Target, a cupin domain-containing protein from Flavobacteriaceae (possibly one domain of it): MEQFKKIDWENLKHEYGLDGQRLLPWGEEKHPFPFGGAYCVLRADTISLEHVNEPSDEKEMFIVTSGKAKVYLDETIREVETGDIVYIPKGVSHFLENPYKEDCHFYALWWNAEIISGYINSNSN

Starting binder, a 125-residue nanobody (VHH): QVQLQESGGGTVQPGGSLKLSCSAAPESFSRLQVMGWFRQAPGQEREFVAGIYLPRGITYYADSVKGRFTISRDNAMNAVYLQMNSVKAEDTAVYYCAANLENPRITDPEEYAYWGQGTQVTVSS

Structure prediction before any mutation:
């Protein structure tokens, strides 16, 4: 059973204007926790893809681990830095902008009914 | 496939003004996330001049042109413009319009997928 992961810095996948590595799959365990997530890097001078999460019930949280960025939530704009947490309710359009010189690193965690059901069903044994 | 059409190049005196234009077909333009201007003088690499994140109109400038050049968009004309004011001899170059369907690192020419043919700007006394 795998309990530890290292970020594979050389093979980050580009998604939503971010370079990242998804937390799932986690070794052989299909549903180790009731959320999905990724470690994300927003490069200096980049903007992530503006979007609303799918499926429509999906909620998300960002946890900033290094650097700074601006977070856009519908019409709200806030600067975030290391240690800050952003909650993204369902249906909220969002993206991040990094106008600074250093890359911004953060975990993205998201959850929806399908993910939660998968976790619950996996633990019914 | 996105095709970019540049115009507006020419000869201008130091301290003068010139306006460059870059357009695409409506269906292509509506899919673009970013457009930018790069320039290249003989024997030099292409360098970033200005860029714009099209959905929100967020703009970026190279330090060498800040306060003198302005990038803008015209959604009705499916175009972006580079207004060049207070031009200097060192602004002499071939100017290239570039675009991408995803958000690149805005200043990195290798992350742009679509390029115009280039238009010559010559600043001469």
């Amino acid at each position: 059973m795998e309990q530890f992961k290292k970020i594979d810095w050389e093979n980050l996948k580009h998604e939503y204007g971010l370079d990242g590595q998804r937390l799932l799959p986690w070794g052989e365990e299909k549903h180790p926790f009731p959320f999905g997530g990724a470690y994300c890097v927003l490069r200096a001078d980049t903007i992530s893809l503006e979007h609303v999460n799918e499926p429509s019930d999906e909620k998300e949280m960002f946890i900033v681990t290094s650097g700074k960025a601006k977070v856009y939530l519908d019409e709200t704009i806030r600067e975030v830095e290391t240690g800050d947490i952003v909650y993204i309710p369902k249906g909220v359009s969002h993206f991040l902008e990094n106008p600074y010189k250093e890359d911004c690193h953060f975990y993205a965690l998201w959850w929806n009914a399908e993910i939660i059901s998968g976790y619950i069903n996996s633990n019914s044994n | 496939q996105v095709q970019l059409q540049e115009s507006g190049g020419g000869t201008v005196q130091p301290g003068g003004s010139l306006k460059l234009s870059c357009s695409a077909a409506p269906e292509s333009f509506s899919r673009l996330q970013v457009m930018g201007w790069f320039r290249q003088a003989p024997g030099q690499e292409r360098e970033f001049v200005a860029g714009i994140y099209l959905p929100r109109g967020i703009t970026y400038y190279a330090d060498s042109v800040k306060g003198r050049f302005t990038i803008s968009r015209d959604n009705a004309m499916n175009a972006v413009y580079l207004q060049m004011n207070s031009v200097k001899a060192e602004d002499t170059a071939v100017y290239y319009c570039a675009a991408n369907l995803e958000n690149p690192r805005i200043t990195d020419p290798e992350e742009y997928a679509y390029w115009g043919q280039g238009t010559q700007v010559t600043v001469s006394s």

The target site includes the strand residues His14, Asp45, Thr46, Ile47, Tyr72, Phe95 and Glu97, and the loop residues Arg43, Ala44, Ser48, Leu49, Glu50, Asp74, Pro99 and Asp103. Both chains are numbered sequentially, without an antibody numbering scheme. Every structure and effect on binding described here is computed, and none is measured. Swaps are made in the nanobody, and each trial is compared with the parent, the best design up to that point. The first parent is the starting binder, which has no reliable modelled position on the target.

Trial 1 introduces Y53W+P55K in CDR2, and the modelled interaction gets stronger. The nanobody now takes up a defined position, with Trp53 lying against target Thr46 and Ile47, and Lys55 forming a salt bridge with target Glu50. A broader aromatic ring and a positive charge beside an acid are both plausible gains, but their shares cannot be separated. This variant becomes the parent.

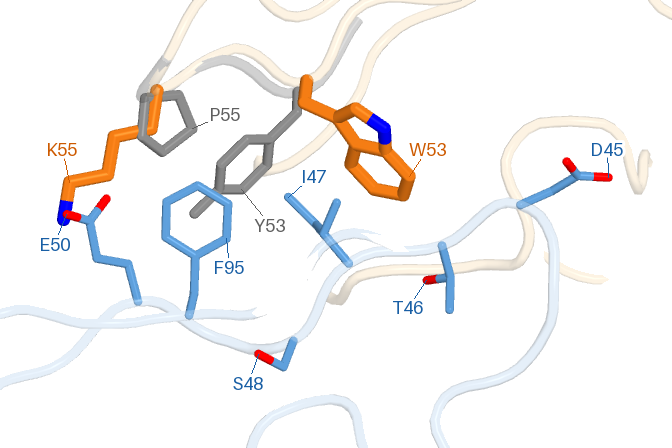
Y53W+P55K near target Thr46, Ile47 and Glu50, with old side chains in gray, new ones in orange and target residues in blue. The close-ups each come from a single predicted structure, whose polar contacts are dashed; the text counts only contacts that most of the models share.

Trial 2, I58V+T107D, is expected to give a much weaker binder. In the parent, Ile58 of CDR2 rests on target Tyr72, Phe95 and Glu97, while Thr107 of CDR3 hydrogen-bonds to target Asp45. Valine offers the aromatic patch one carbon fewer, and aspartate brings a negative charge toward another. Either could explain why the variant cannot be placed reliably.

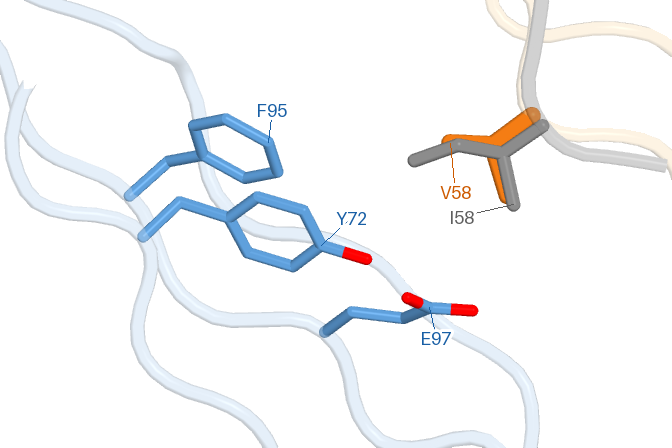
I58V beside target Tyr72, Phe95 and Glu97.

Trial 3 makes Y60L+N103G, which ranks far lower. Tyr60 in CDR2 touches target Asp45 and Pro99 and hydrogen-bonds to Glu97. Asn103 in CDR3 lies against target Ile47 and hydrogen-bonds to the backbone of Ile47 and Ser48. Neither leucine nor glycine has a side chain able to make such bonds, and the binding mode becomes uncertain, though which loss matters more is unknown.

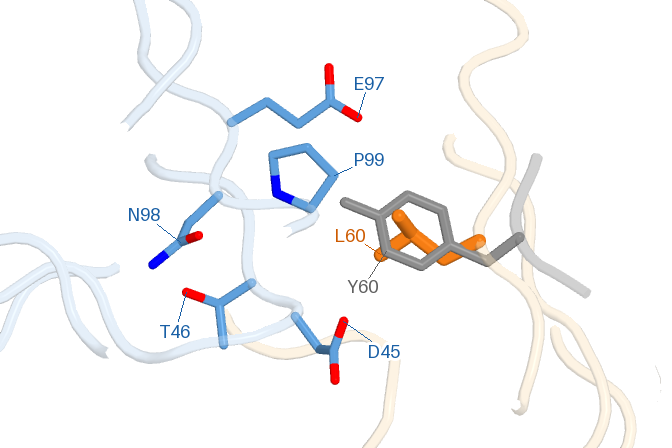
Y60L with target Asp45, Glu97 and Pro99.

In trial 4, N103D is predicted to be very harmful. Aspartate has nearly the shape of asparagine, but it trades the amide's hydrogen-bond donor for a negative charge. No dependable complex emerges, which suggests that the target backbone at Ile47 and Ser48 needs the neutral amide, or that this acidic surface tolerates another acid poorly.

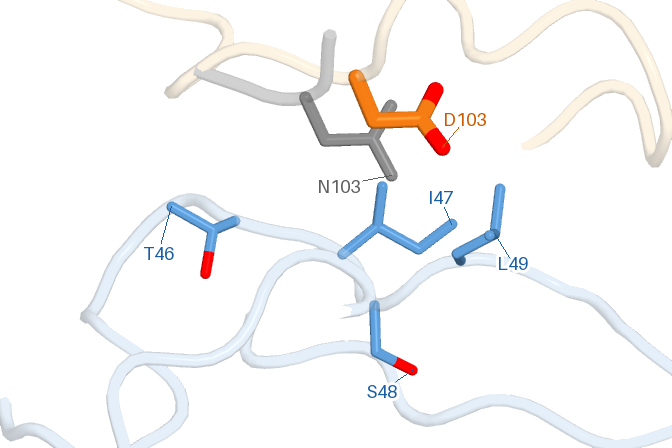
N103D alongside target Thr46, Ile47, Ser48 and Leu49.

With N103Q+P104S in trial 5, the modelled interaction gets weaker. Gln103 still touches target Ile47, but it now also reaches Leu49 and bonds to that residue's backbone instead. The backbone of the parent's Pro104 hydrogen-bonds to target Thr46, whereas Ser104 only grazes Asp45 and Thr46. Binder Tyr60 also loses its bond to target Glu97. The longer amide or the more flexible serine may shift the fit of CDR3.

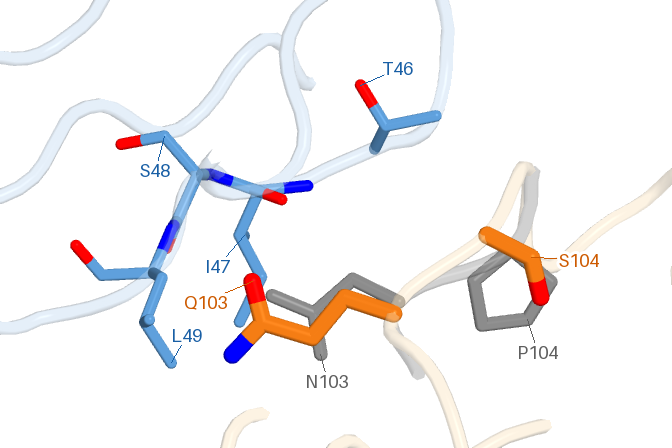
N103Q+P104S next to the target stretch from Thr46 to Leu49.

Trial 6 introduces R56G+I58M in CDR2, and the variant ranks far lower. The parent's Arg56 forms a salt bridge with target Glu50, hydrogen-bonds to the backbone of Asp74 and leans on Phe95. Glycine removes that whole side chain, while methionine replaces the compact, branched Ile58 with a longer, more flexible one. Both swaps alter the cover over target Phe95, and the model finds no convincing fit.

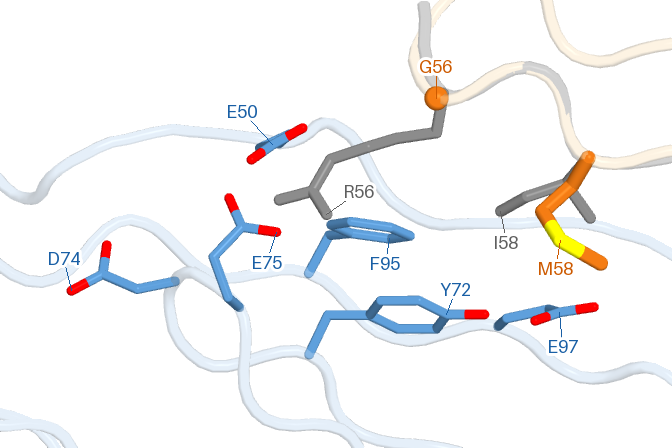
R56G+I58M, laid onto the parent's pose, with target Glu50, Tyr72, Asp74 and Phe95.

Trial 7 tests W53Y+K55D, for which much weaker binding is expected. The swaps shrink the ring that covers target Thr46 and Ile47 and put an acid where Lys55 pairs with target Glu50. Reduced packing, charge repulsion or both may be why the nanobody no longer has a clear position.

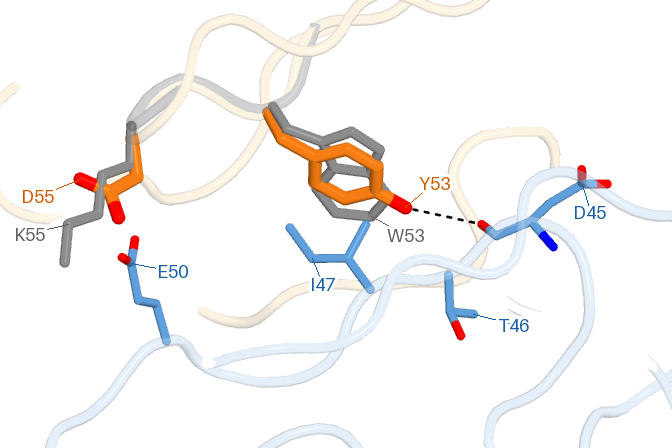
W53Y+K55D near target Asp45, Thr46, Ile47 and Glu50.

In trial 8, W53Y+I106T ranks far below the parent. Ile106 in CDR3 lies against target Asp45, and the two are hydrogen-bonded backbone to backbone. Threonine could in principle keep that bond, but it is smaller and more polar. The complex is again poorly defined, and the loss of Trp53 cannot be judged apart from the second swap, so Lys55 simply proves insufficient to hold this variant in the model.

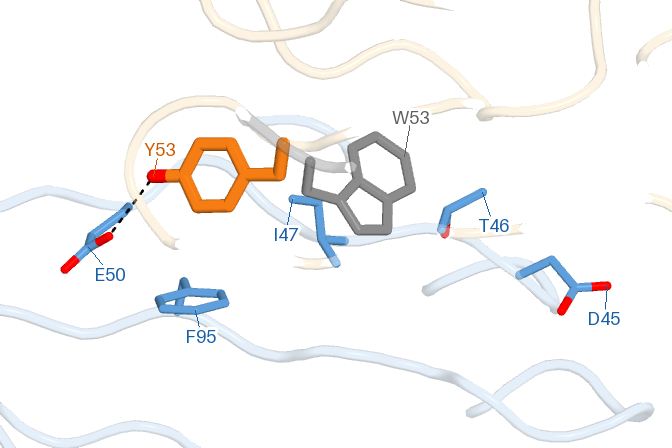
W53Y with target Thr46, Ile47, Glu50 and Phe95.

Trial 9 makes R105G in CDR3, and the modelled interaction gets much weaker. In the parent, Arg105 only rests against target Arg43, a modest contact that hardly explains why the variant loses its defined position. Glycine may loosen the loop between binder Asn103 and Ile106, or the positive charge may matter on a site rich in acids.

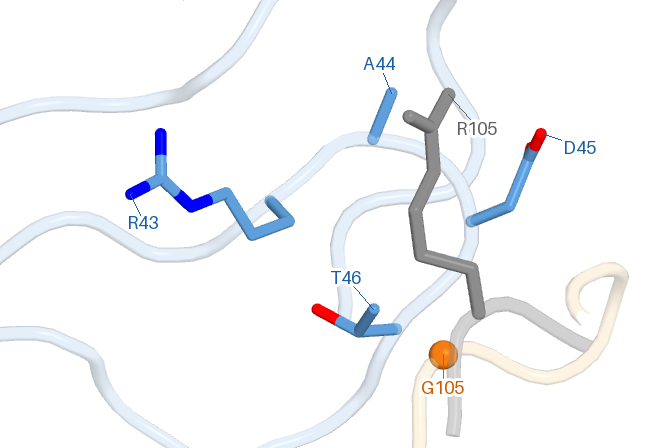
R105G beside target Arg43, Ala44, Asp45 and Thr46.

The swap in trial 10, I58N, is predicted to be very harmful. It places a polar amide where isoleucine meets the rings of target Tyr72 and Phe95, next to Glu97, and no reliable binding mode remains. This patch appears to favor a hydrophobic partner. The valine and methionine variants hint that shape matters too, although each carries a second swap.

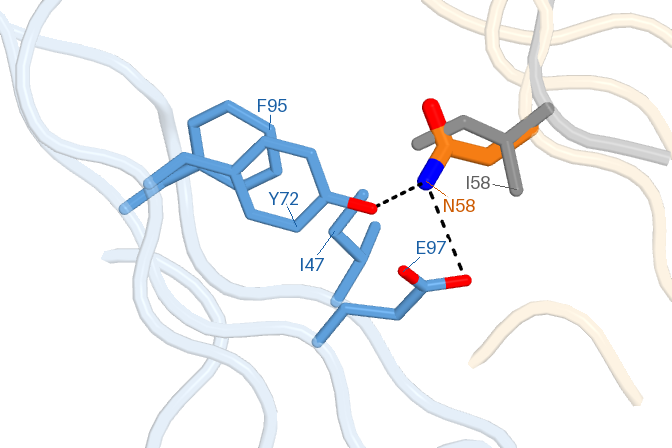
I58N among target Ile47, Tyr72, Phe95 and Glu97.

Trial 11 introduces P104Y in CDR3, and the variant is expected to be a much stronger binder. Tyr104 reaches target His14, which proline does not touch, and the loop's contacts rearrange. The backbone bond to target Thr46 passes from binder position 104 to Arg105, which leaves target Arg43. Binder Asn103 gives up its bond to target Ser48 and gains one from its own backbone to His14. The gain probably reflects both the ring against the histidine and the reseated loop. This variant, which retains Y53W+P55K, becomes the parent.

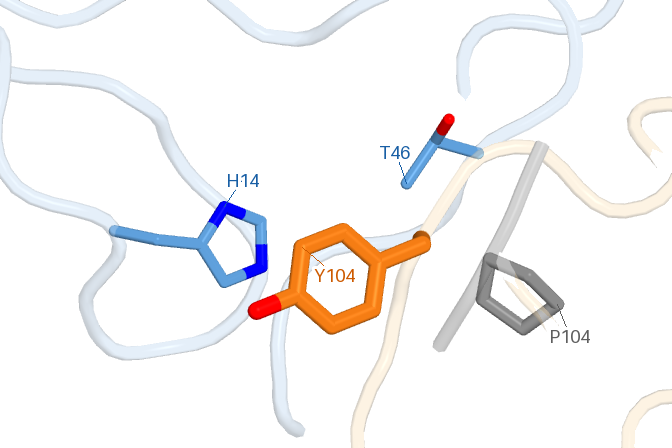
P104Y with target His14 and Thr46.

In trial 12, G57A+E110R is predicted to be harmless, ranking about level with the parent. Neither position 57 in CDR2 nor position 110 in CDR3 makes lasting contact with the target, before or after. That probably explains why an added methyl group and a reversed charge together change so little. The parent is kept.

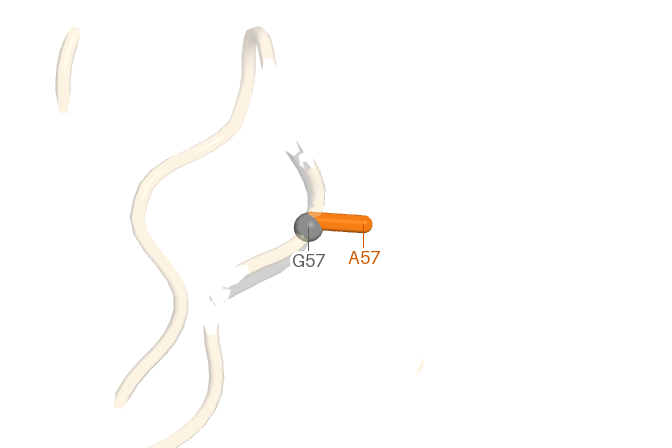
G57A, with no target residue close enough to be drawn.

Trial 13 combines R56D+N103D, and the modelled interaction gets much weaker. Asp56 puts a negative charge where arginine pairs with target Glu50 and touches Asp74 and Phe95. Asp103 removes the amide that bonds to the backbone of target Ile47. Even with Tyr104 present, the variant has no dependable position. N103D is damaging alone in the earlier parent, so the cost of R56D itself remains unknown.

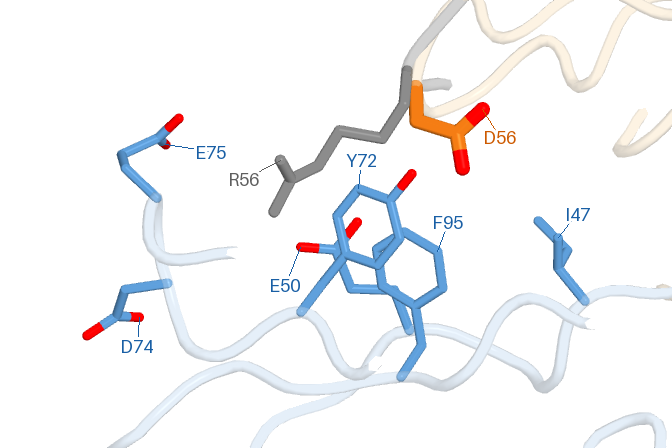
R56D, laid onto the parent's pose, near target Glu50, Asp74, Glu75 and Phe95.

Trial 14, W53S+K55H, ranks far lower. Serine is too small to cover target Thr46 and Ile47 as tryptophan does. Histidine is shorter than lysine and mostly uncharged, although in this parent Lys55 touches target Glu50 without a salt bridge. The fit becomes uncertain, as in every variant lacking Trp53, but none of them isolates that position.

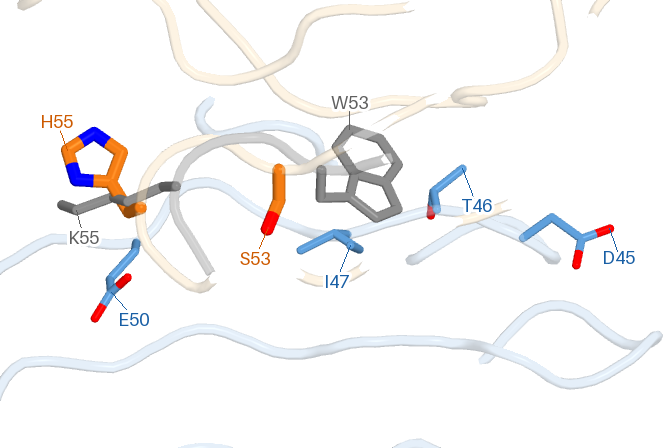
W53S+K55H facing target Asp45, Thr46, Ile47 and Glu50.

With N100M in trial 15, the nanobody is expected to be a weaker binder. Neither asparagine nor methionine at this CDR3 position touches the target consistently, and the only other change is a new contact between binder Trp53 and target Asp45. The contacts do not explain the decline, though Asn100 may help shape the loop.

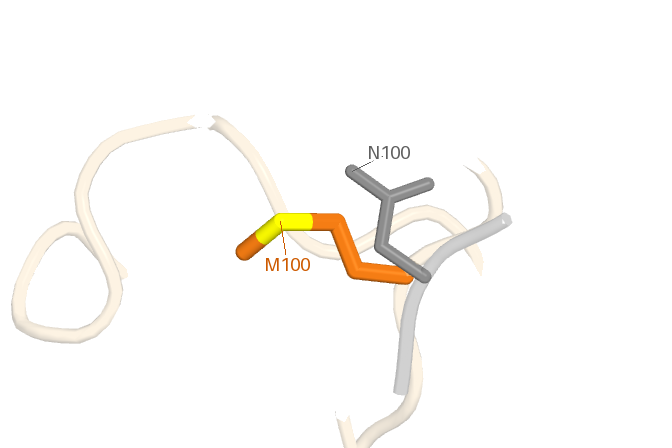
N100M, with no target residue within drawing range.

Trial 16 makes Y104G+T107K, which is predicted to be very harmful. Gly104 loses target His14 and only brushes Asp45 and Thr46. Binder Asn103 loses its bonds to target His14 and Ile47, while Arg105 loses its bond to Thr46 and approaches the like-charged target Arg43. Lys107 keeps threonine's contact with target Asp45 and adds a salt bridge, but this does not compensate. Removal of the ring is the likelier cause, given trial 11, although the lysine may contribute.

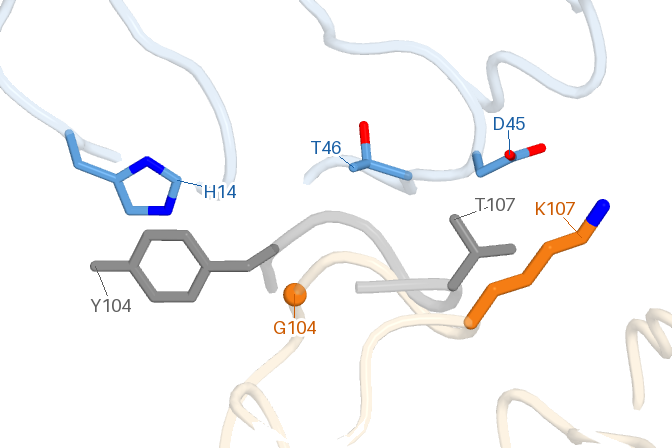
Y104G+T107K with target His14, Asp45 and Thr46.

The best design overall is that of trial 11, carrying Y53W+P55K+P104Y. It ranks far higher than the starting binder, and its interface is modelled with confidence.

Final binder: QVQLQESGGGTVQPGGSLKLSCSAAPESFSRLQVMGWFRQAPGQEREFVAGIWLKRGITYYADSVKGRFTISRDNAMNAVYLQMNSVKAEDTAVYYCAANLENYRITDPEEYAYWGQGTQVTVSS

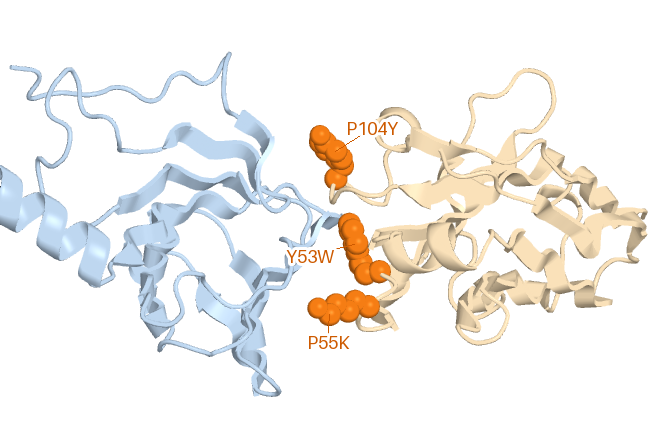
The final complex, with the target in pale blue, the binder in pale orange and the side chains that differ from the start as orange spheres.

For this target, the predictions favor an interface shared between CDR2 and CDR3. In CDR2, they favor a large aromatic at position 53 over target Thr46 and Ile47, and long, positive side chains at 55 and 56 toward Glu50, with Arg56 making the salt bridge. They also favor the hydrophobic Ile58 on target Tyr72 and Phe95, and Tyr60 bonded to Glu97. Of these preferences, only that at position 58 is supported by a single swap.

In CDR3, the favored residues are a short, neutral amide at 103 for the backbone of target Ile47, tyrosine at 104 against His14, and arginine at 105. In the final model, Arg105 hydrogen-bonds to target Ala44 and Thr46 and forms a salt bridge with target Asp103. Binder Ile106 and Thr107 complete the contact along target Asp45.

The predictions argue against adding acids at binder positions 55, 56, 103 or 107, against a polar residue at 58, and against trimming interface side chains to glycine or serine, though much of this evidence comes from paired swaps. Positions 57 and 110 tolerate the pair tried, but the result for Asn100 suggests that a residue without target contacts is not always free to change.